Biochemist: This site on a heavy metal-binding protein from Actinomycetes mixes acidic and basic side chains with small nonpolar ones. How does a nanobody satisfy polar groups that water already serves well?

The target: MTHVTFSTTGFTCPSCVKKIEKTVGRLAGVDDVAVMFNANKVRVTFDETAQQADTIARTIADLGYPVTATSRPVAV

The starting nanobody: QVQLQESGGGLVQAGGSLRLSCAASGSIDGIKRTGWYRQAPGKQRELLASINSDGYTGYADSVKDRFTISRDNAKNTVYLQINSLKPEDTAVYYCNSVRAESEDTRRQYWGQGTQVTVSS

Co-folded model of the target and the binder:
Amino acid sequence: MTHVTFSTTGFTCPSCVKKIEKTVGRLAGVDDVAVMFNANKVRVTFDETAQQADTIARTIADLGYPVTATSRPVAV
Amino acid sequence: QVQLQESGGGLVQAGGSLRLSCAASGSIDGIKRTGWYRQAPGKQRELLASINSDGYTGYADSVKDRFTISRDNAKNTVYLQINSLKPEDTAVYYCNSVRAESEDTRRQYWGQGTQVTVSS
Repeated sequence: MTHVTFSTTGFTCPSCVKKIEKTVGRLAGVDDVAVMFNANKVRVTFDETAQQADTIARTIADLGYPVTATSRPVAV
Repeated sequence: QVQLQESGGGLVQAGGSLRLSCAASGSIDGIKRTGWYRQAPGKQRELLASINSDGYTGYADSVKDRFTISRDNAKNTVYLQINSLKPEDTAVYYCNSVRAESEDTRRQYWGQGTQVTVSS
């Protein structure tokens, strides 16, 4: 299992929290999603054997929230 | 500790269906995700379906139209309905739960596996 934090832009309203949680949470192998609205960050915990950080980043960006940085994976 | 017990496997004709069950016991309050994996001989273990603590489900593309994951919280049991079975679905099916030990620590628990054999 791994934590990856994505730095984002475009958090302009509270509805982006639920949109990201729903869409990323439906990806296979995702344990949980923590949207840090005020910090412009999304932390995702996932099975790195079944899911990729690049896929998650693309998913967030496709919702309208460009990903500006991706943290180093932290084993959990 | 979490204990997972799979059941529901067996021998079935192609085109048939099975419902696999994963009963969880022990310290289950921290479970964040439960998933079904399979491993055929000579193949890597692959994730088929998962359900997280918020109820969101995810599926591998290879099975998303034939397999359905669900959860009964009263029984602490996660189910995998597997329909339209093909000989290539023959594998050992494993249940896996991920439990949060803390915000920054996860532990995985695995069942012993249940054999599914699909005859032509």

Structural biologist: The structures and outcomes here are all computed, so real binding may differ. Numbering is sequential along each chain, not an antibody scheme. Initially, binder Arg33, Glu103 and Arg106 form salt bridges with target Asp31, Arg43 and Asp32, respectively, all on strands. Binder Tyr56 lies against a helix, and the framework meets target loops.

Biochemist: Would you expect aspartate 104 to tyrosine to loosen the nanobody's hold?

Structural biologist: Yes, it is predicted to loosen. This CDR3 aspartate only grazes target His3 and Val76, which hardly explains the loss. The tyrosine candidate has no reliable placement.

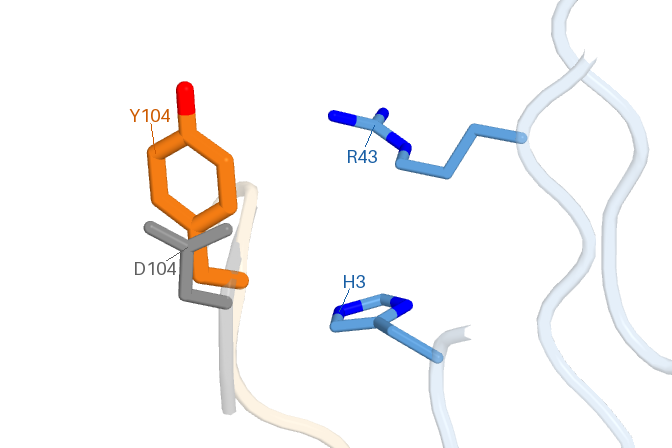
Aspartate 104 to tyrosine near target His3 and Arg43, with the old side chain gray, the new one orange and target residues blue. Each close-up shows one of several predicted models, with close polar atoms joined by dashes; some don't hold up in repeat predictions, and the text doesn't count them.

Biochemist: Is arginine 33 to serine likely to be harmful?

Structural biologist: Yes, likely harmful. In CDR1, Arg33 rests against target Gly29 and pairs with Asp31. Serine gives up that charge and reach, and this candidate's position is too uncertain to show any compensation.

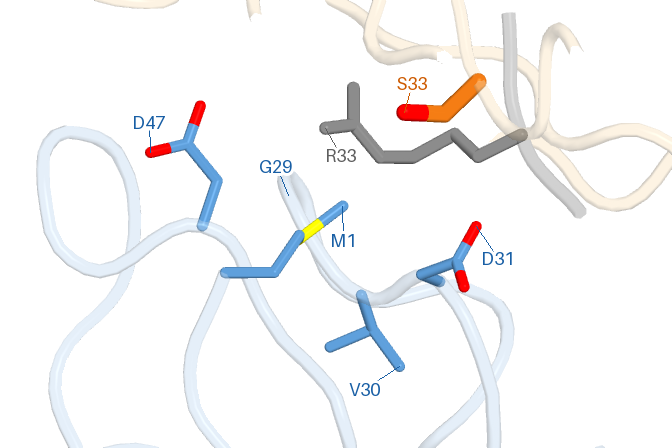
Arginine 33 to serine beside target Gly29, Val30 and Asp31.

Biochemist: My colleague expects the lysine 32 to asparagine candidate to bind more poorly than the current lead. Is that the prediction?

Structural biologist: No, predicted binding is comparable, so the starting design stays. This CDR1 lysine only brushes target Asp31 and Asp32, and asparagine's contacts cannot be reliably assigned.

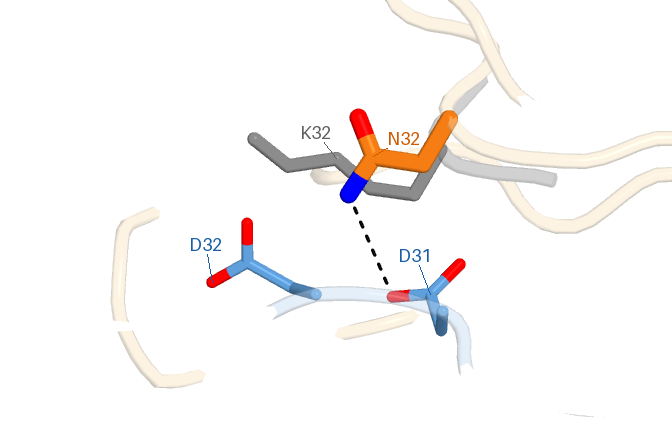
Lysine 32 to asparagine beside target Asp31 and Asp32.

Biochemist: Would valine 98 to proline with arginine 106 to tyrosine be expected to raise or lower binding?

Structural biologist: Lower it, the prediction says. In CDR3, Val98 sits against target Met1 and Asp31, while Arg106 touches Met1, Thr45 and Val76 and pairs with Asp32. Proline constrains the backbone and tyrosine lacks the charge, so either could be responsible. No dependable arrangement emerges.

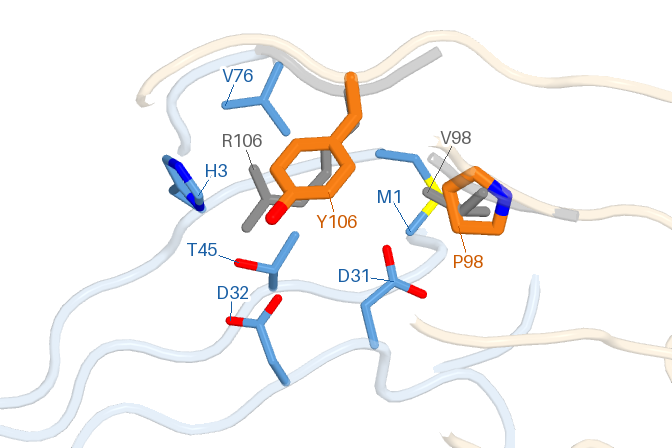
Valine 98 to proline and arginine 106 to tyrosine, laid onto the earlier pose near target Met1, Asp31 and Asp32.

Biochemist: Does predicted binding rise after arginine 33 to serine with threonine 57 to alanine?

Structural biologist: Yes, it is predicted to rise, and this becomes the current lead. Ser33 trades the salt bridge for hydrogen bonds with target Asp31, including one involving backbone, and binder Arg106 now also pairs with Asp31. Position 57 in CDR2 skims target Arg26 before and after. Since serine alone fares worse, its benefit seems to depend on the alanine, though the contacts do not show why.

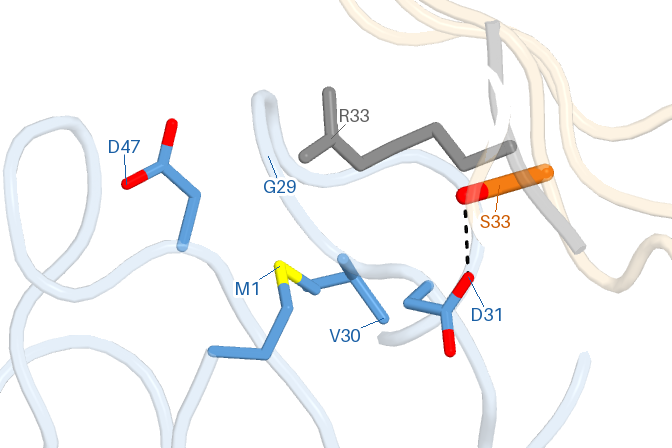
Arginine 33 to serine near target Gly29, Val30 and Asp31.

Biochemist: Which direction does modelled binding move with tyrosine 59 to phenylalanine and arginine 106 to lysine?

Structural biologist: Sharply downward, in the prediction, with no trustworthy placement. Binder Tyr59 in CDR2 only grazes target Ala28, whereas Arg106 bridges Asp31 and Asp32, despite target Arg43 nearby. Lysine may not span both carboxylates as a broad guanidinium can, but the lost tyrosine hydroxyl could also matter.

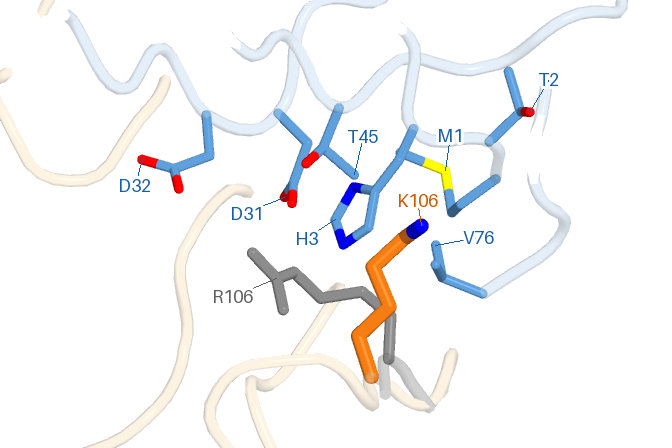
Arginine 106 to lysine, laid onto the earlier pose near target Asp31, Asp32 and Val76.

Biochemist: Would you expect arginine 106 to valine to loosen the hold?

Structural biologist: Yes, the modelled hold loosens greatly, and the binder's position becomes uncertain. This replacement isolates Arg106. A short, nonpolar valine cannot make its salt bridges to target Asp31 and Asp32, which probably anchor CDR3.

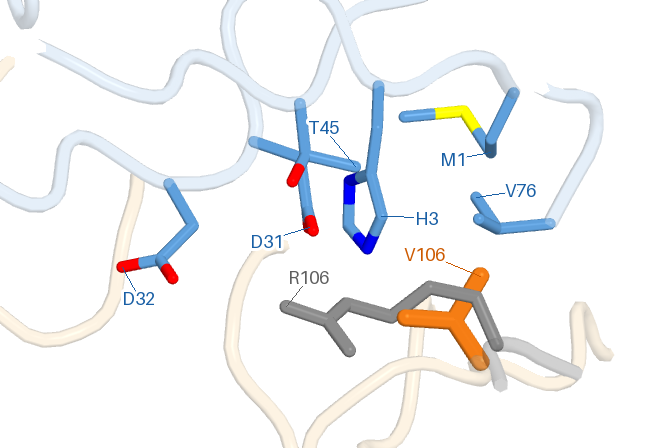
Arginine 106 to valine, laid onto the earlier pose near target Asp31, Asp32 and Val76.

Biochemist: Is aspartate 54 to asparagine likely to be harmful?

Structural biologist: No, likely beneficial, and it becomes the current lead. Asp54 in CDR2 has no lasting contact, while asparagine lightly meets target Glu21 and Val33. Binder Asn52 now rests on target Asp31, and binder Ser53 hydrogen-bonds to Asp32 and, backbone to backbone, to Asp31. Removing a negative charge plausibly lets the loop approach this acidic surface.

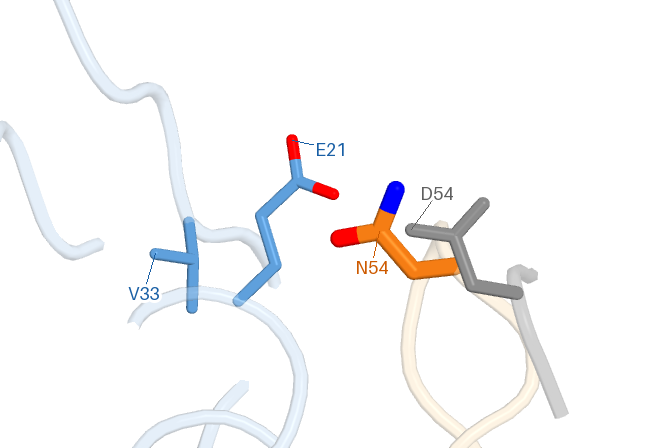
Aspartate 54 to asparagine near target Glu21 and Val33.

Biochemist: Is my colleague right that tyrosine 59 to glutamate with arginine 106 to glycine is predicted to bind more poorly?

Structural biologist: Yes, far more poorly by prediction, and without a settled orientation. Glycine removes the side chain that pairs with target Asp31 and Asp32 and touches Val76. Glutamate adds charge where tyrosine skims target Ala28. Their effects cannot be separated, though the result fits a need for Arg106.

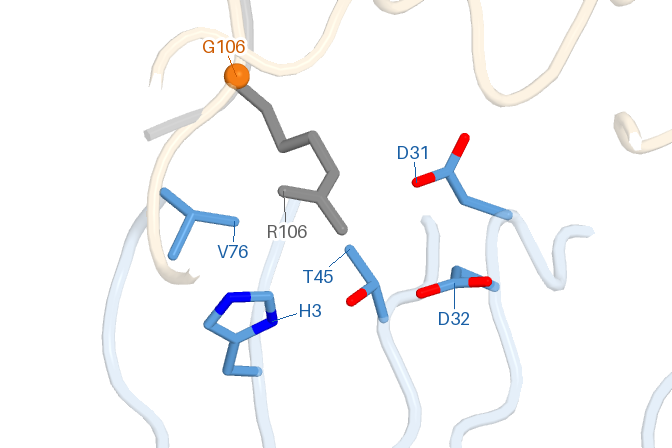
Arginine 106 to glycine, laid onto the earlier pose near target Asp31, Asp32 and Val76.

Biochemist: On the current lead, would aspartate 104 to tyrosine be expected to raise or lower binding?

Structural biologist: Neither, most likely, so it is not kept. Both side chains only brush target His3 and Val76, and aspartate's faint contact with Arg43 disappears. Perhaps the improved interface tolerates a peripheral change that the starting one does not.

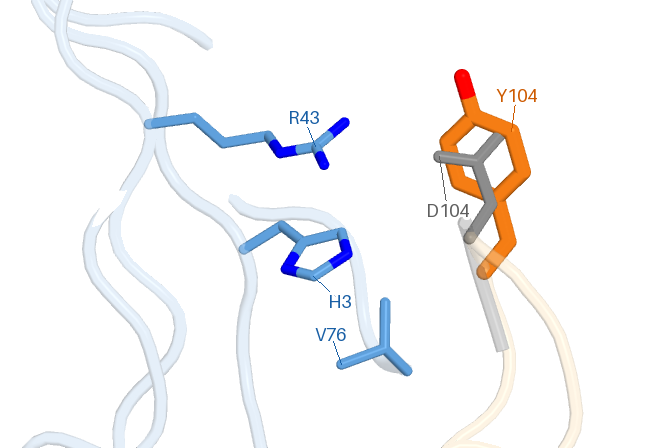
Aspartate 104 to tyrosine near target His3, Arg43 and Val76.

Biochemist: Does computed binding rise after alanine 57 to aspartate?

Structural biologist: No, it is expected to fall. Alanine grazes target Gly25 and Arg26, and aspartate gains a salt bridge with Arg26. But binder Asn52 and Ser53 lose their contacts with target Asp31 and Asp32. The new pairing seems to draw CDR2 away from more valuable interactions.

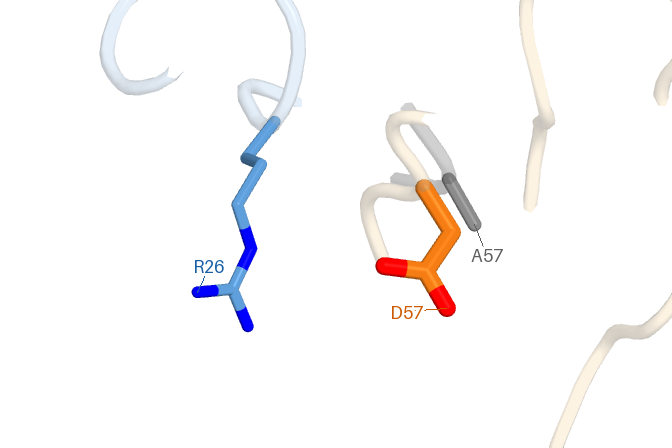
Alanine 57 to aspartate beside target Arg26.

Biochemist: Which direction does predicted binding move with lysine 32 to asparagine on the current lead?

Structural biologist: Strongly upward, as modelled, so we carry it forward. Lysine here pairs with target Asp32, whereas asparagine lies against Asp31 and hydrogen-bonds to it. Binder Arg106 gives up Asp32, keeps Asp31 and gains contact with Thr45. A compact amide apparently suits the polar cluster now surrounding Asp31, which could explain why the same replacement is neutral in the starting design.

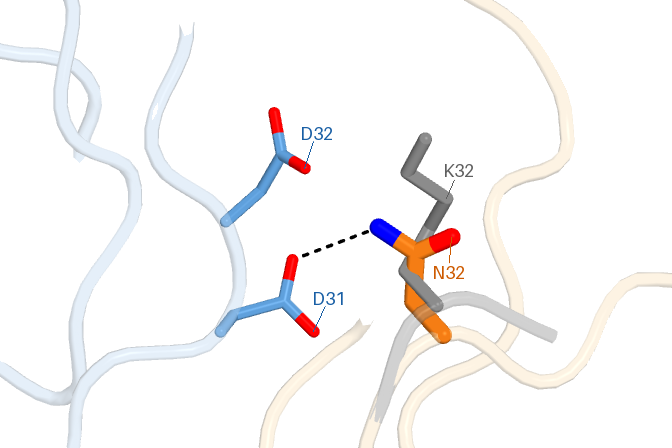
Lysine 32 to asparagine beside target Asp31 and Asp32.

Biochemist: Would you expect serine 33 to glycine with arginine 106 to lysine to loosen the hold?

Structural biologist: Yes, the predicted hold is much looser, with no credible placement. Glycine removes a hydroxyl suited to bonding with target Asp31. Lysine keeps the charge but may not reproduce arginine's pairing with Asp31 while lying against Met1, Thr45 and Val76. Either could contribute.

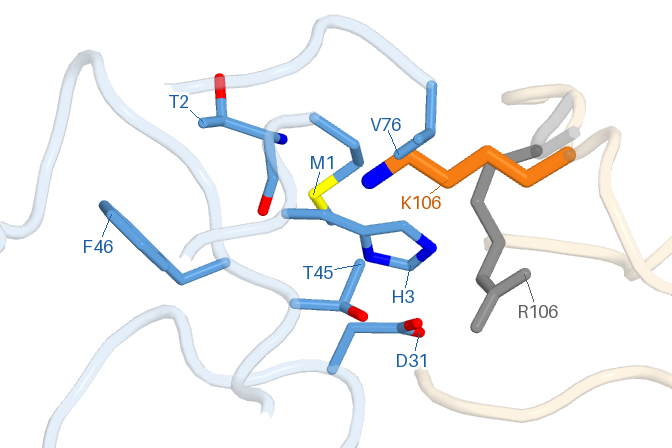
Arginine 106 to lysine, laid onto the earlier pose near target Met1, Asp31, Thr45 and Val76.

Biochemist: Is aspartate 29 to serine likely to be harmful?

Structural biologist: No, likely neutral, and the current lead stays. Neither side chain at this CDR1 position makes lasting contact, so the charge is probably too remote to matter.

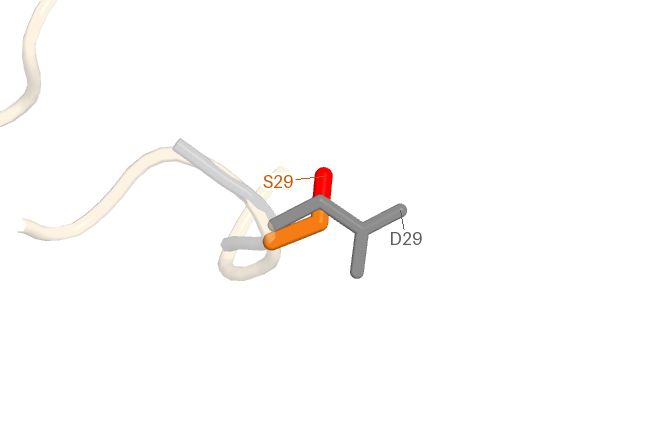
Aspartate 29 to serine, with no target residue close enough to draw.

Biochemist: My colleague thinks asparagine 32 to aspartate with tyrosine 59 to leucine would be predicted to bind more poorly. Do you agree?

Structural biologist: Yes, predicted binding is far poorer, and the nanobody docks differently. Position 32 leaves target Asp31 to hydrogen-bond with Thr12, while position 59 goes from grazing Arg26 and Ala28 to grazing Thr68. Repulsion between binder Asp32 and target Asp31 is plausible, but leucine may share the responsibility.

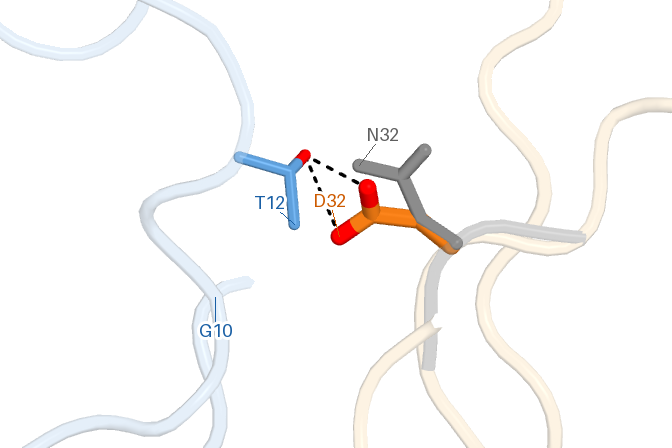
Asparagine 32 to aspartate near target Gly10 and Thr12, with the old binder laid onto the new pose.

Biochemist: Would isoleucine 28 to threonine with aspartate 29 to serine be expected to raise or lower binding?

Structural biologist: Neither; it is predicted to stay about the same, so the pair is not kept. Both CDR1 positions lack steady target contact before and after, leaving the new hydroxyls no evident partner there.

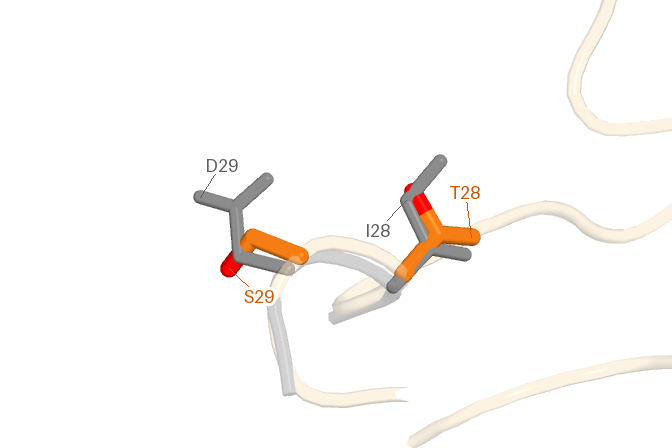
Isoleucine 28 to threonine and aspartate 29 to serine, with no target residue close enough to draw.

Biochemist: Is binding expected to rise after serine 50 to threonine?

Structural biologist: No, computed binding falls. This CDR2 position keeps its hydrogen bond to the backbone of target Gly29, and threonine adds close contact there. The contacts do not explain the loss, though the extra methyl may crowd the loop.

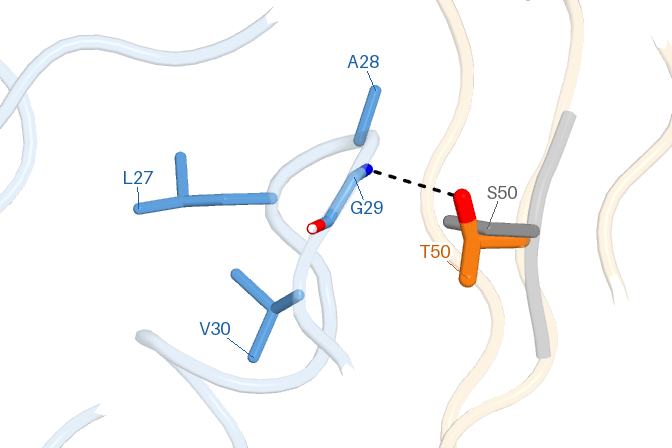
Serine 50 to threonine beside the target loop from Leu27 to Val30.

Biochemist: Which direction does modelled binding move with asparagine 52 to glycine?

Structural biologist: Downward, by prediction. Asn52 rests against target Asp31, whereas glycine merely brushes Thr9 in a different docking arrangement. Losing the side chain and making CDR2 more flexible may both unsettle the fit.

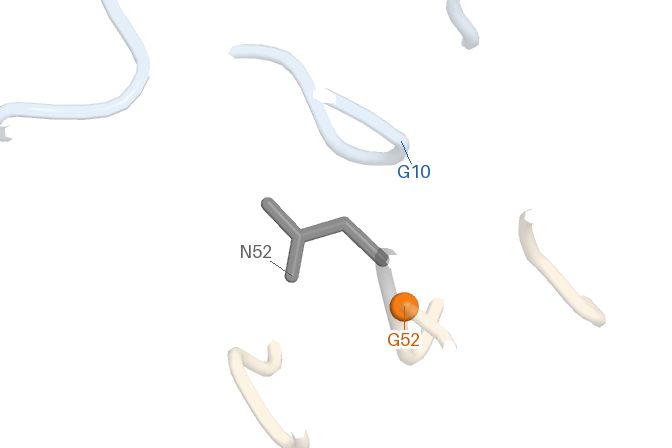
Asparagine 52 to glycine near target Gly10, with the old binder laid onto the new pose.

Biochemist: Which candidate is best overall?

Structural biologist: The one combining lysine 32 to asparagine, arginine 33 to serine, aspartate 54 to asparagine and threonine 57 to alanine. It is predicted to bind far better than the start, with a confidently modelled interface.

Its sequence: QVQLQESGGGLVQAGGSLRLSCAASGSIDGINSTGWYRQAPGKQRELLASINSNGYAGYADSVKDRFTISRDNAKNTVYLQINSLKPEDTAVYYCNSVRAESEDTRRQYWGQGTQVTVSS

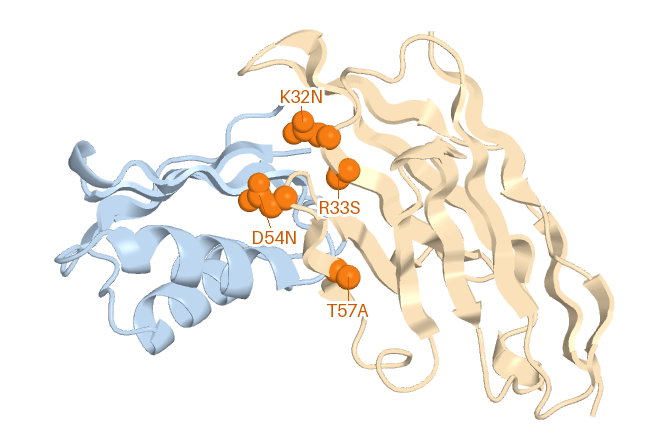
The final complex, with the target pale blue, the binder pale orange and side chains that differ from the start as orange spheres.

Biochemist: What does this target want from a binder?

Structural biologist: The predictions favor surrounding target Asp31 with compact, neutral polar residues: binder Asn32, Ser33, Asn52 and Ser53. They also favor a long arginine at 106 to pair with it, a neutral residue at 54, alanine at 57 and a small serine at 50 against the target's Gly29 backbone.

Around that center, binder Tyr56 covers the helix, Val98 meets target Met1, and Glu103 pairs with target Arg43. Framework Tyr37 hydrogen-bonds to target Asp47, and framework Leu47 rests on Ala28 and Ala50. None of these is varied alone, so their preferences are less certain.

The predictions argue against replacing Arg106, stripping the side chain from position 52, enlarging position 50, or placing acids at 54, 57 and possibly 32. Here, an added salt bridge appears to be a poor trade if it disturbs the hydrogen bonds around target Asp31.